Biochemist: Which surface of the target does this minibinder cover? The target is a single-stranded DNA-binding protein from Bacteroidota.

Target sequence: MKIAVEKGQDKAFLPDGRHTVTITHIDEGTSEYKGVPFFAARFENEDGFVNQRFYLSPGGMPIIIALCEAVGIEPKEGQDIDTKQLIGKEVSVEVGDYTYNNPEDGNERTLKQASNFESPVD

Starting binder, 92 residues: SITAKTVAKKLNEALANDPDLKGFKAEIRIENEDNGEDDDYLALNIYVKRKGSSTILFQVEVEIGVDPTDTDEQILQKLADKFIEKLKKKAQ

Here is the predicted structure of the unmutated complex.
């Protein structure tokens, strides 16, 4: 069995808390299950990395807008966002647990993600 | 509950139980790829490393549907089944 080796992902996972990071990579795709377009950003610094998908959906657009504003890009309604402009930008991110609640039975899931994007510094 | 620890345990058990993959010692890392909306699915980014190595062997994205009646065990089994399926598709 042959397995493709992916280099450049050897850094540690960022610990919980707030970090100043650089966006070093952007991938674009479409979610397998829902068919929703997204881009995925790699956030990293010398301490580690975290990846996060950003969905082009009604619930995801406010988050994309917040990311753009945090890095100094003003998004405009009806215009495309050039995701390559994100590469090289610094941003402050919170790394921590995301808890998903099943509405019917309260089944909870707790997994790591990046959130609460802010302008770096301060 | 569904946590990075319980998912990683389930995925390693799935590797150990597969005749083509047994003996493969892996460190599993889990990232949430969910969009954060009230949604009937779960999406994970899974990194597989050989235990004790700095080299990532592969990265796999797994998405599954979640029914309101699914138990944690059923969700973990769906994740494991999909993970093995995608891993074998990467193998050539």
């Amino acid at each position: 069995m042959k397995i493709a080796v992916e280099k450049g992902q050897d850094k540690a996972f960022l610990p919980d808390g707030r970090h100043t990071v650089t966006i070093t990579h952007i991938d674009e795709g479409t979610s397998e299950y829902k068919g929703v377009p997204f881009f995925a950003a790699r956030f990293e610094n010398e301490d580690g990395f975290v990846n996060q998908r950003f969905y082009l959906s009604p619930g995801g657009m406010p988050i994309i807008i917040a990311l753009c504003e945090a890095v100094g890009i003003e998004p405009k309604e009806g215009q495309d966002i050039d995701t390559k402009q994100l590469i090289g930008k610094e941003v402050s991110v919170e790394v921590g647990d995301y808890t998903y609640n099943n509405p019917e039975d309260g089944n909870e899931r707790t997994l790591k993600q990046a959130s609460n994007f802010e302008s770096p510094v301060d | 509950s569904i946590t990075a620890k319980t998912v990683a345990k389930k995925l390693n058990e799935a590797l150990a139980n597969d005749p083509d993959l047994k003996g493969f010692k892996a460190e599993i890392r889990i990232e949430n790829e969910d969009n954060g909306e009230d949604d009937d699915y779960l999406a994970l980014n899974i990194y597989v490393k050989r235990k004790g190595s700095s080299t990532i062997l592969f990265q796999v994205e797994v998405e599954i549907g979640v029914d309101p009646t699914d138990t944690d065990e059923q969700i973990l089994q769906k994740l494991a089944d999909k993970f093995i399926e995608k891993l074998k598709k990467k193998a050539q």

Structural biologist: It lies across a face of strands and loops that mixes aromatic, polar and charged side chains. All structures and outcomes here are computed, not measured.

Biochemist: What comes of swapping the binder's alanine 4 to isoleucine, phenylalanine 58 to isoleucine and glycine 65 to tryptophan?

Structural biologist: Phe58 rests on target Ile3, while Ala4 grazes target Thr110 and Leu111, and Gly65 target Tyr33. The variant ranks far lower and cannot be placed reliably. No single swap can be blamed, and the start remains our template, the best design so far.

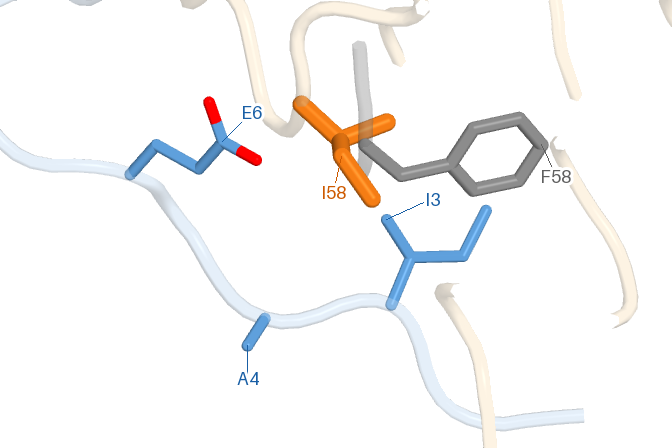
Phenylalanine 58 to isoleucine, old side chain gray and new orange, with target Ile3, Ala4 and Glu6 in blue. Here and below, any dashes link polar atoms that lie close in one sampled model; a bond that most other predictions lack is treated as absent in the text.

Biochemist: And asparagine 32 to leucine?

Structural biologist: Asn32, on the first strand, pairs backbones with target Lys112, touches target Leu111 and hydrogen-bonds to target Gln113. Leucine is inferior by the score. Its placement is uncertain, perhaps because its side chain cannot hydrogen-bond.

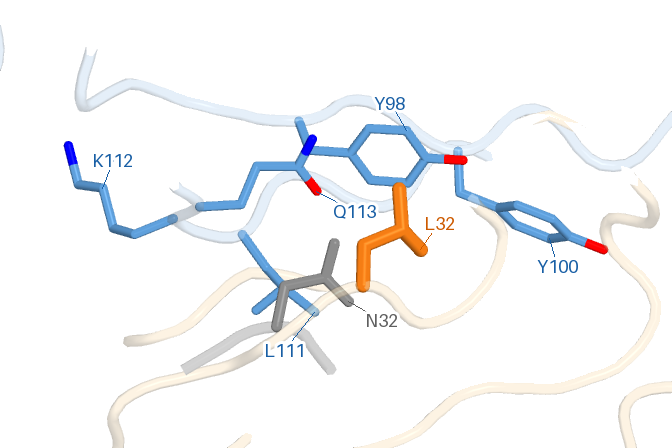
Asparagine 32 to leucine, overlaid on the earlier pose, with target Leu111, Lys112 and Gln113.

Biochemist: What about aspartate 34 to asparagine?

Structural biologist: This loop residue only brushes target Gln52, Tyr55 and Tyr100. The variant ranks higher and becomes the template. Asn34 settles against target Tyr100, and binder Asn35 shifts from target Tyr55 to Gln52, Ile63 and the Arg53 backbone. Removing a charge may let this very acidic loop sit more comfortably.

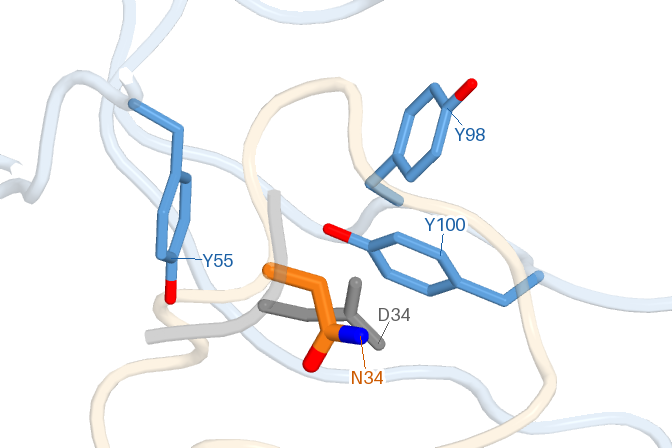
Aspartate 34 to asparagine, with target Tyr55, Tyr98 and Tyr100.

Biochemist: How does asparagine 32 to glutamate fare?

Structural biologist: In this template, Asn32 also hydrogen-bonds to target Tyr100. The swap is expected to hurt greatly. No dependable complex emerges; a longer, charged side chain probably fits poorly here.

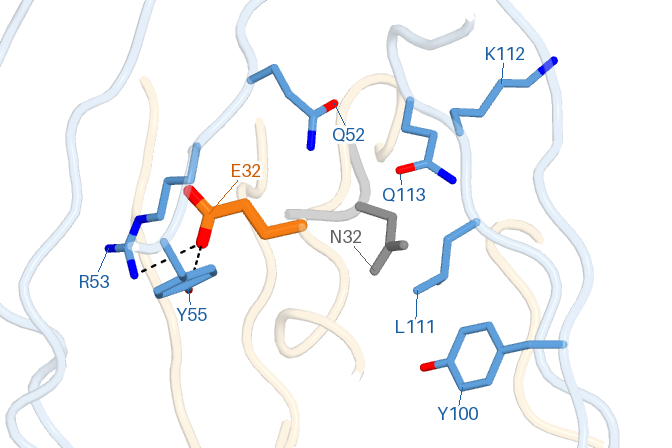
Asparagine 32 to glutamate, with target Tyr100, Lys112 and Gln113.

Biochemist: And asparagine 32 to histidine?

Structural biologist: That replaces the same amide linking target Tyr100 and Gln113. It ranks far lower, with no trustworthy placement. Polarity alone seems insufficient, so asparagine's size and bonding geometry likely both matter.

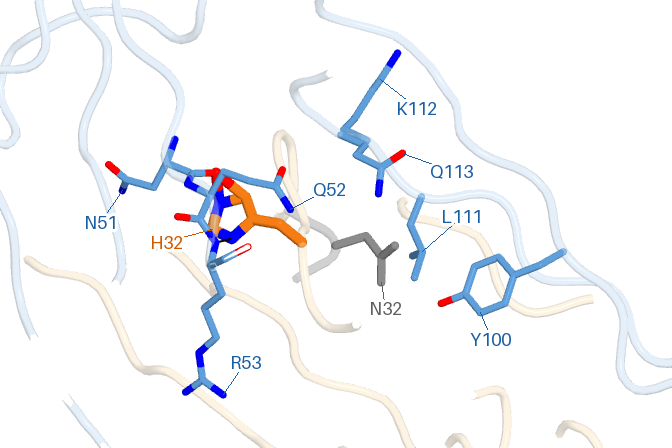
Asparagine 32 to histidine, with target Gln52, Tyr100 and Gln113.

Biochemist: Next door, what about glutamate 31 to histidine?

Structural biologist: Glu31 lies against target Val50 and hydrogen-bonds to the backbone of target Asn51. By the score, histidine is far inferior. The binding geometry is unresolved, but a ring may be unable to reproduce that bond.

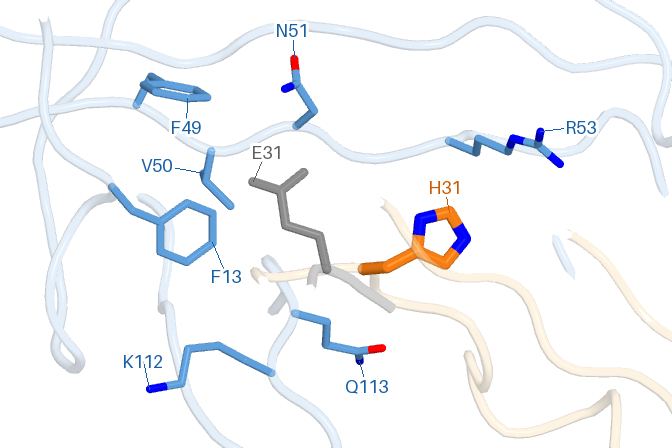
Glutamate 31 to histidine, overlaid on the earlier pose, with target Val50 and Asn51.

Biochemist: What does tyrosine 41 to tryptophan do?

Structural biologist: Tyr41, on the second strand, leans on target Tyr33 and Lys34 and hydrogen-bonds to target Tyr55. The swap is expected to help, and joins the template. Tryptophan covers all three plus target Ser31, and binder Asn32 gains a backbone hydrogen bond to target Gln52. Broader packing apparently outweighs the lost hydroxyl.

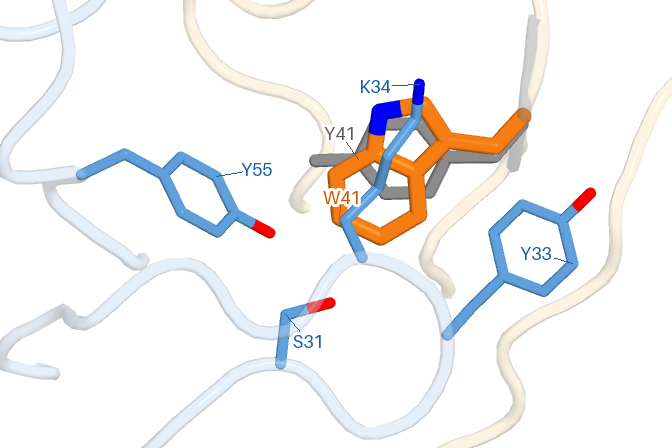
Tyrosine 41 to tryptophan, with target Ser31, Tyr33, Lys34 and Tyr55.

Biochemist: And glutamate 63 to arginine?

Structural biologist: From the third strand, Glu63 forms a salt bridge with target Arg53 and hydrogen-bonds to the target backbone at Glu32 and Tyr33. Arginine ranks far lower. The model finds no convincing arrangement, plausibly because two positive charges would now meet.

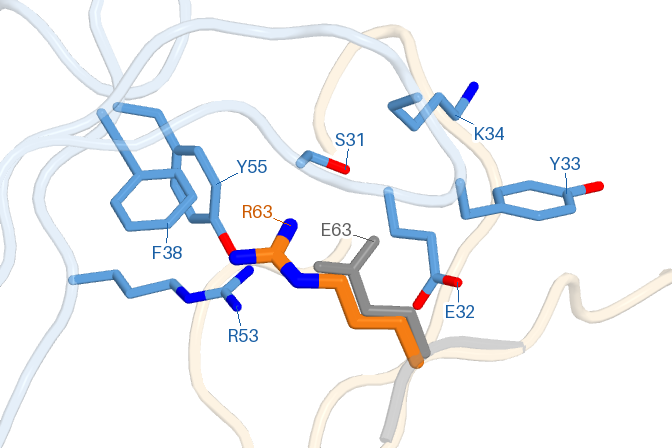
Glutamate 63 to arginine, overlaid on the earlier pose, with target Glu32, Tyr33 and Arg53.

Biochemist: Suppose we combine alanine 4 to aspartate, serine 54 to lysine and lysine 88 to tryptophan?

Structural biologist: Ala4, in the first helix, now pairs backbones with target Thr110. Loop residue Ser54 skims target Gln9 through Lys11, and Lys88, in the second helix, makes no lasting contact. The variant is superior by the score, so all three enter the template. Asp4 meets target Leu111 and Lys112, bonding to the latter's backbone despite the like charge of target Asp97 nearby. Lys54 stays marginal and Trp88 has no stable partner. That hints at Asp4, but its effect is not isolated.

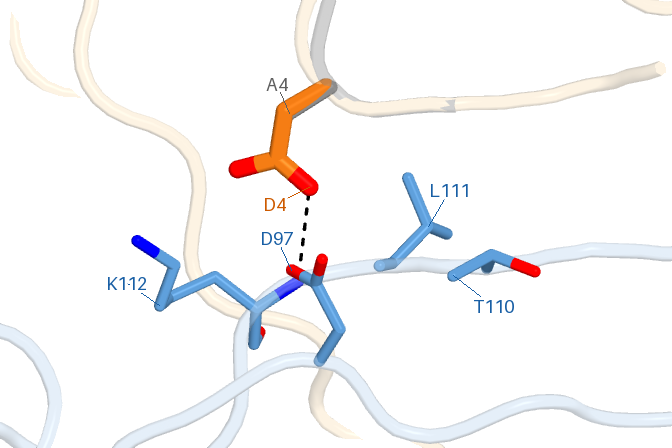
Alanine 4 to aspartate, with target Asp97, Thr110, Leu111 and Lys112.

Biochemist: What of asparagine 34 to phenylalanine, leucine 42 to lysine and valine 66 to threonine?

Structural biologist: Here Asn34 just grazes target Tyr55, Leu42 skims target Arg109 and Leu111, and Val66 rests on that arginine. Together the swaps rank far lower. Without a credible complex, contacts cannot say which is responsible.

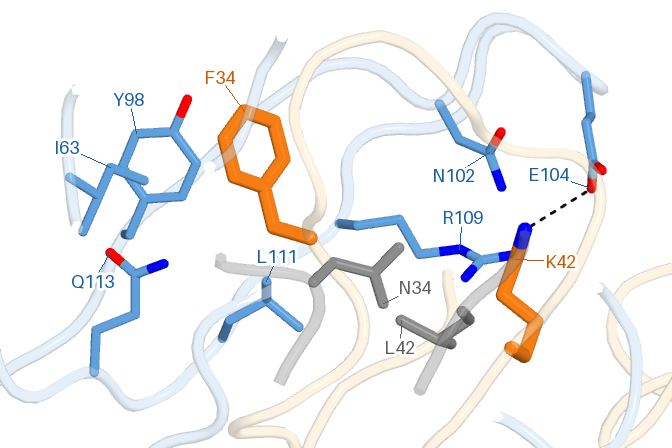
Asparagine 34 to phenylalanine and leucine 42 to lysine, with target Tyr98, Arg109 and Leu111.

Biochemist: And asparagine 35 to phenylalanine?

Structural biologist: Asn35 touches target Gln52 and Ile63 and hydrogen-bonds to the backbone of target Arg53. This swap is expected to hurt. The ring keeps the packing and reaches target Gln113 and Ser115, but that probably cannot repay the lost bond and the contacts dropped elsewhere.

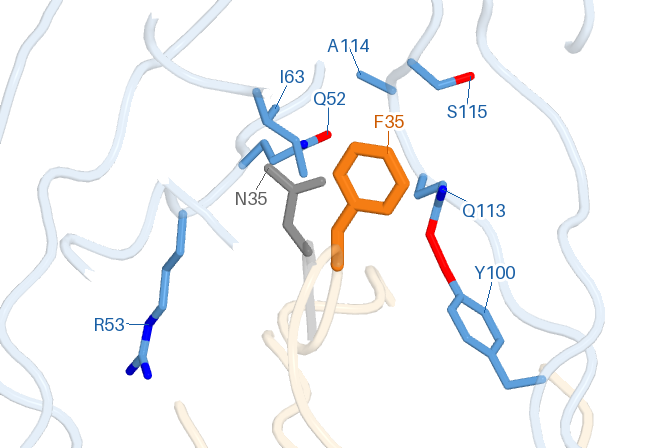
Asparagine 35 to phenylalanine, with target Gln52, Ile63, Gln113 and Ser115.

Biochemist: How about arginine 29 to alanine?

Structural biologist: Arg29, on the first strand, lies on target Phe13 and bonds to the backbone of target Leu14. Alanine is far inferior by the score. It still touches that phenylalanine, but the bond disappears, and binder Asp4 lets go of target Leu111 and Lys112. A new backbone pairing between binder Leu57 and target Glu6 seemingly cannot compensate.

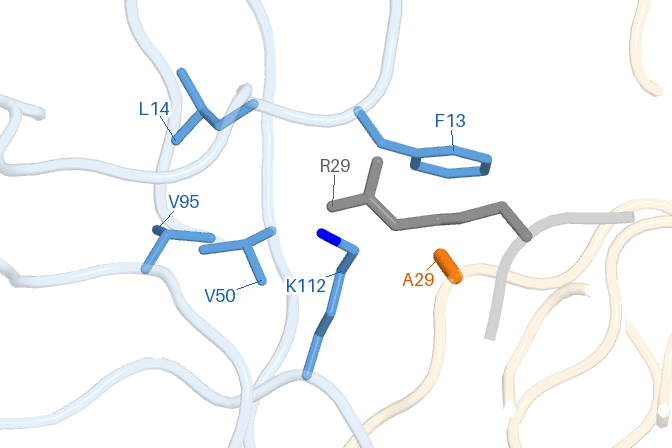
Arginine 29 to alanine, with target Phe13 and Leu14.

Biochemist: What happens with glutamate 63 to isoleucine?

Structural biologist: Glu63 still holds target Arg53 and the target backbone at Glu32 and Tyr33. The variant ranks far lower, its position undetermined. Since neutral and positive replacements both suffer, the carboxylate itself probably matters.

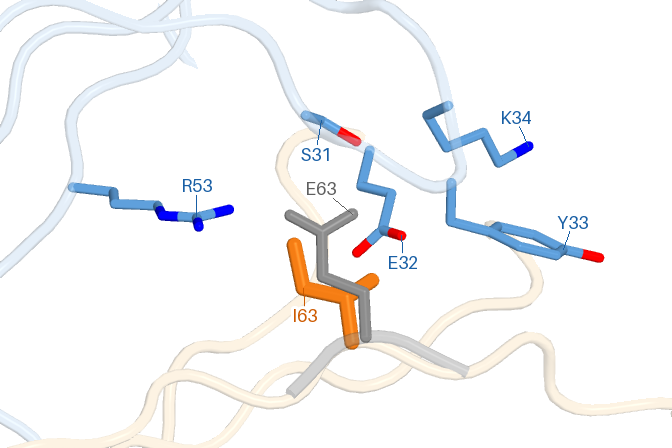
Glutamate 63 to isoleucine, overlaid on the earlier pose, with target Glu32, Tyr33 and Arg53.

Biochemist: And glutamate 37 to isoleucine?

Structural biologist: This loop glutamate contacts target Tyr55 and hydrogen-bonds to target Ser57. Isoleucine ranks lower. It hardly reaches the tyrosine, and binder Glu33 loses its salt bridge to target Arg53. Those losses and the missing serine bond may outweigh gains such as binder Asp38 pairing with target Lys34.

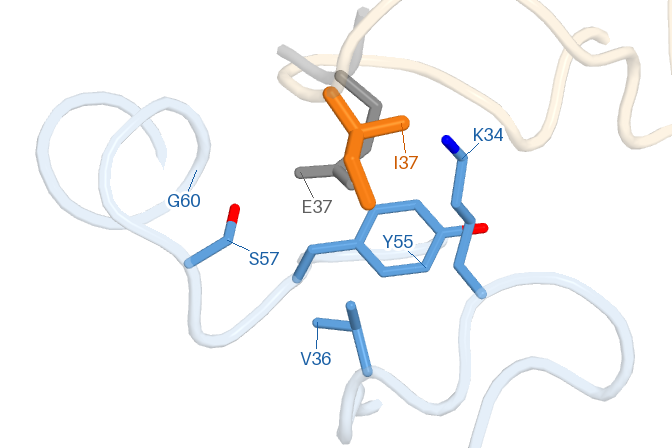
Glutamate 37 to isoleucine, with target Lys34, Tyr55 and Ser57.

Biochemist: What about glutamate 61 to tyrosine?

Structural biologist: Glu61, on the third strand, also forms a salt bridge with target Arg53. The variant is inferior by the score. Tyrosine lies against the arginine, but the bridges from binder positions 61 and 33 both vanish, suggesting that packing is a poor substitute for charge here.

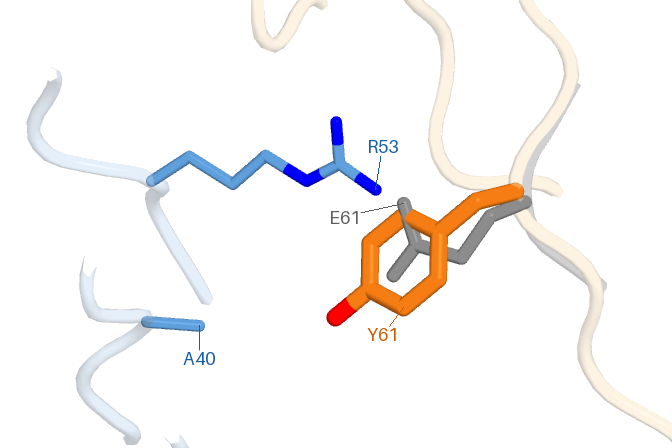
Glutamate 61 to tyrosine, with target Ala40 and Arg53.

Biochemist: And arginine 29 to leucine, asparagine 35 to glutamine and alanine 43 to glutamate together?

Structural biologist: Arg29 and Asn35 bond to the target backbone at Leu14 and Arg53 respectively, while Ala43, on the second strand, brushes target Arg53 and Tyr55. The combination is expected to hurt greatly. Leu29 keeps only target Phe13, Gln35 bonds instead to the backbone of target Ala114, and Glu43 bridges to target Arg53 as binder Glu33 loses its bridge. The missing bond at position 29 echoes the alanine variant, though any of these swaps could contribute.

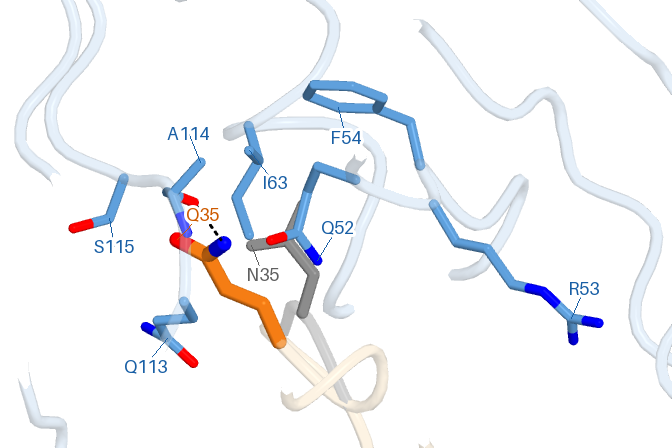
Asparagine 35 to glutamine, with target Arg53, Ile63, Gln113 and Ala114.

Biochemist: Which design ranks highest overall?

Structural biologist: The template carrying alanine 4 to aspartate, aspartate 34 to asparagine, tyrosine 41 to tryptophan, serine 54 to lysine and lysine 88 to tryptophan. It ranks far higher than the start, with a confidently predicted interface.

Its sequence: SITDKTVAKKLNEALANDPDLKGFKAEIRIENENNGEDDDWLALNIYVKRKGSKTILFQVEVEIGVDPTDTDEQILQKLADKFIEKLWKKAQ

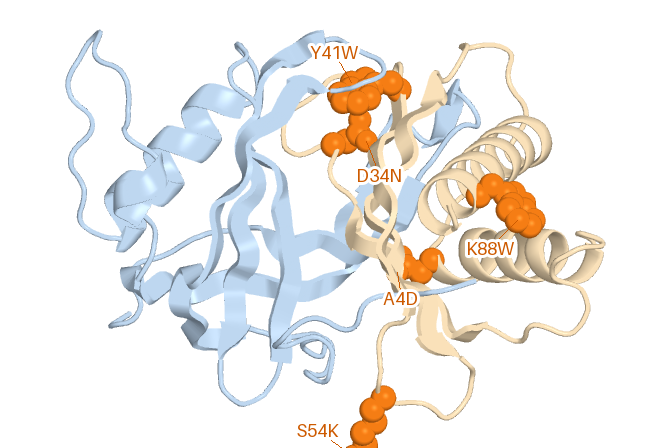
The whole final complex, target pale blue and binder pale orange, with side chains that differ from the start as orange spheres.

Biochemist: So what does this target want from a binder?

Structural biologist: The predictions favor acidic side chains around target Arg53, supplied by binder Glu33, Glu61 and Glu63. They also favor well-fitted hydrogen bonds, often to the target backbone, from binder Arg29, Glu31, Asn32, Asn35 and Glu37. On the binder, position 41 prefers a broad aromatic ring and position 34 a neutral amide, while Asp4, Lys54 and Trp88 are supported only as a set. Avoid reversing the charge at 63, putting histidine at 31, reshaping Asn32, or trading polar anchors for hydrophobic side chains: even where packing grows, predicted binding suffers.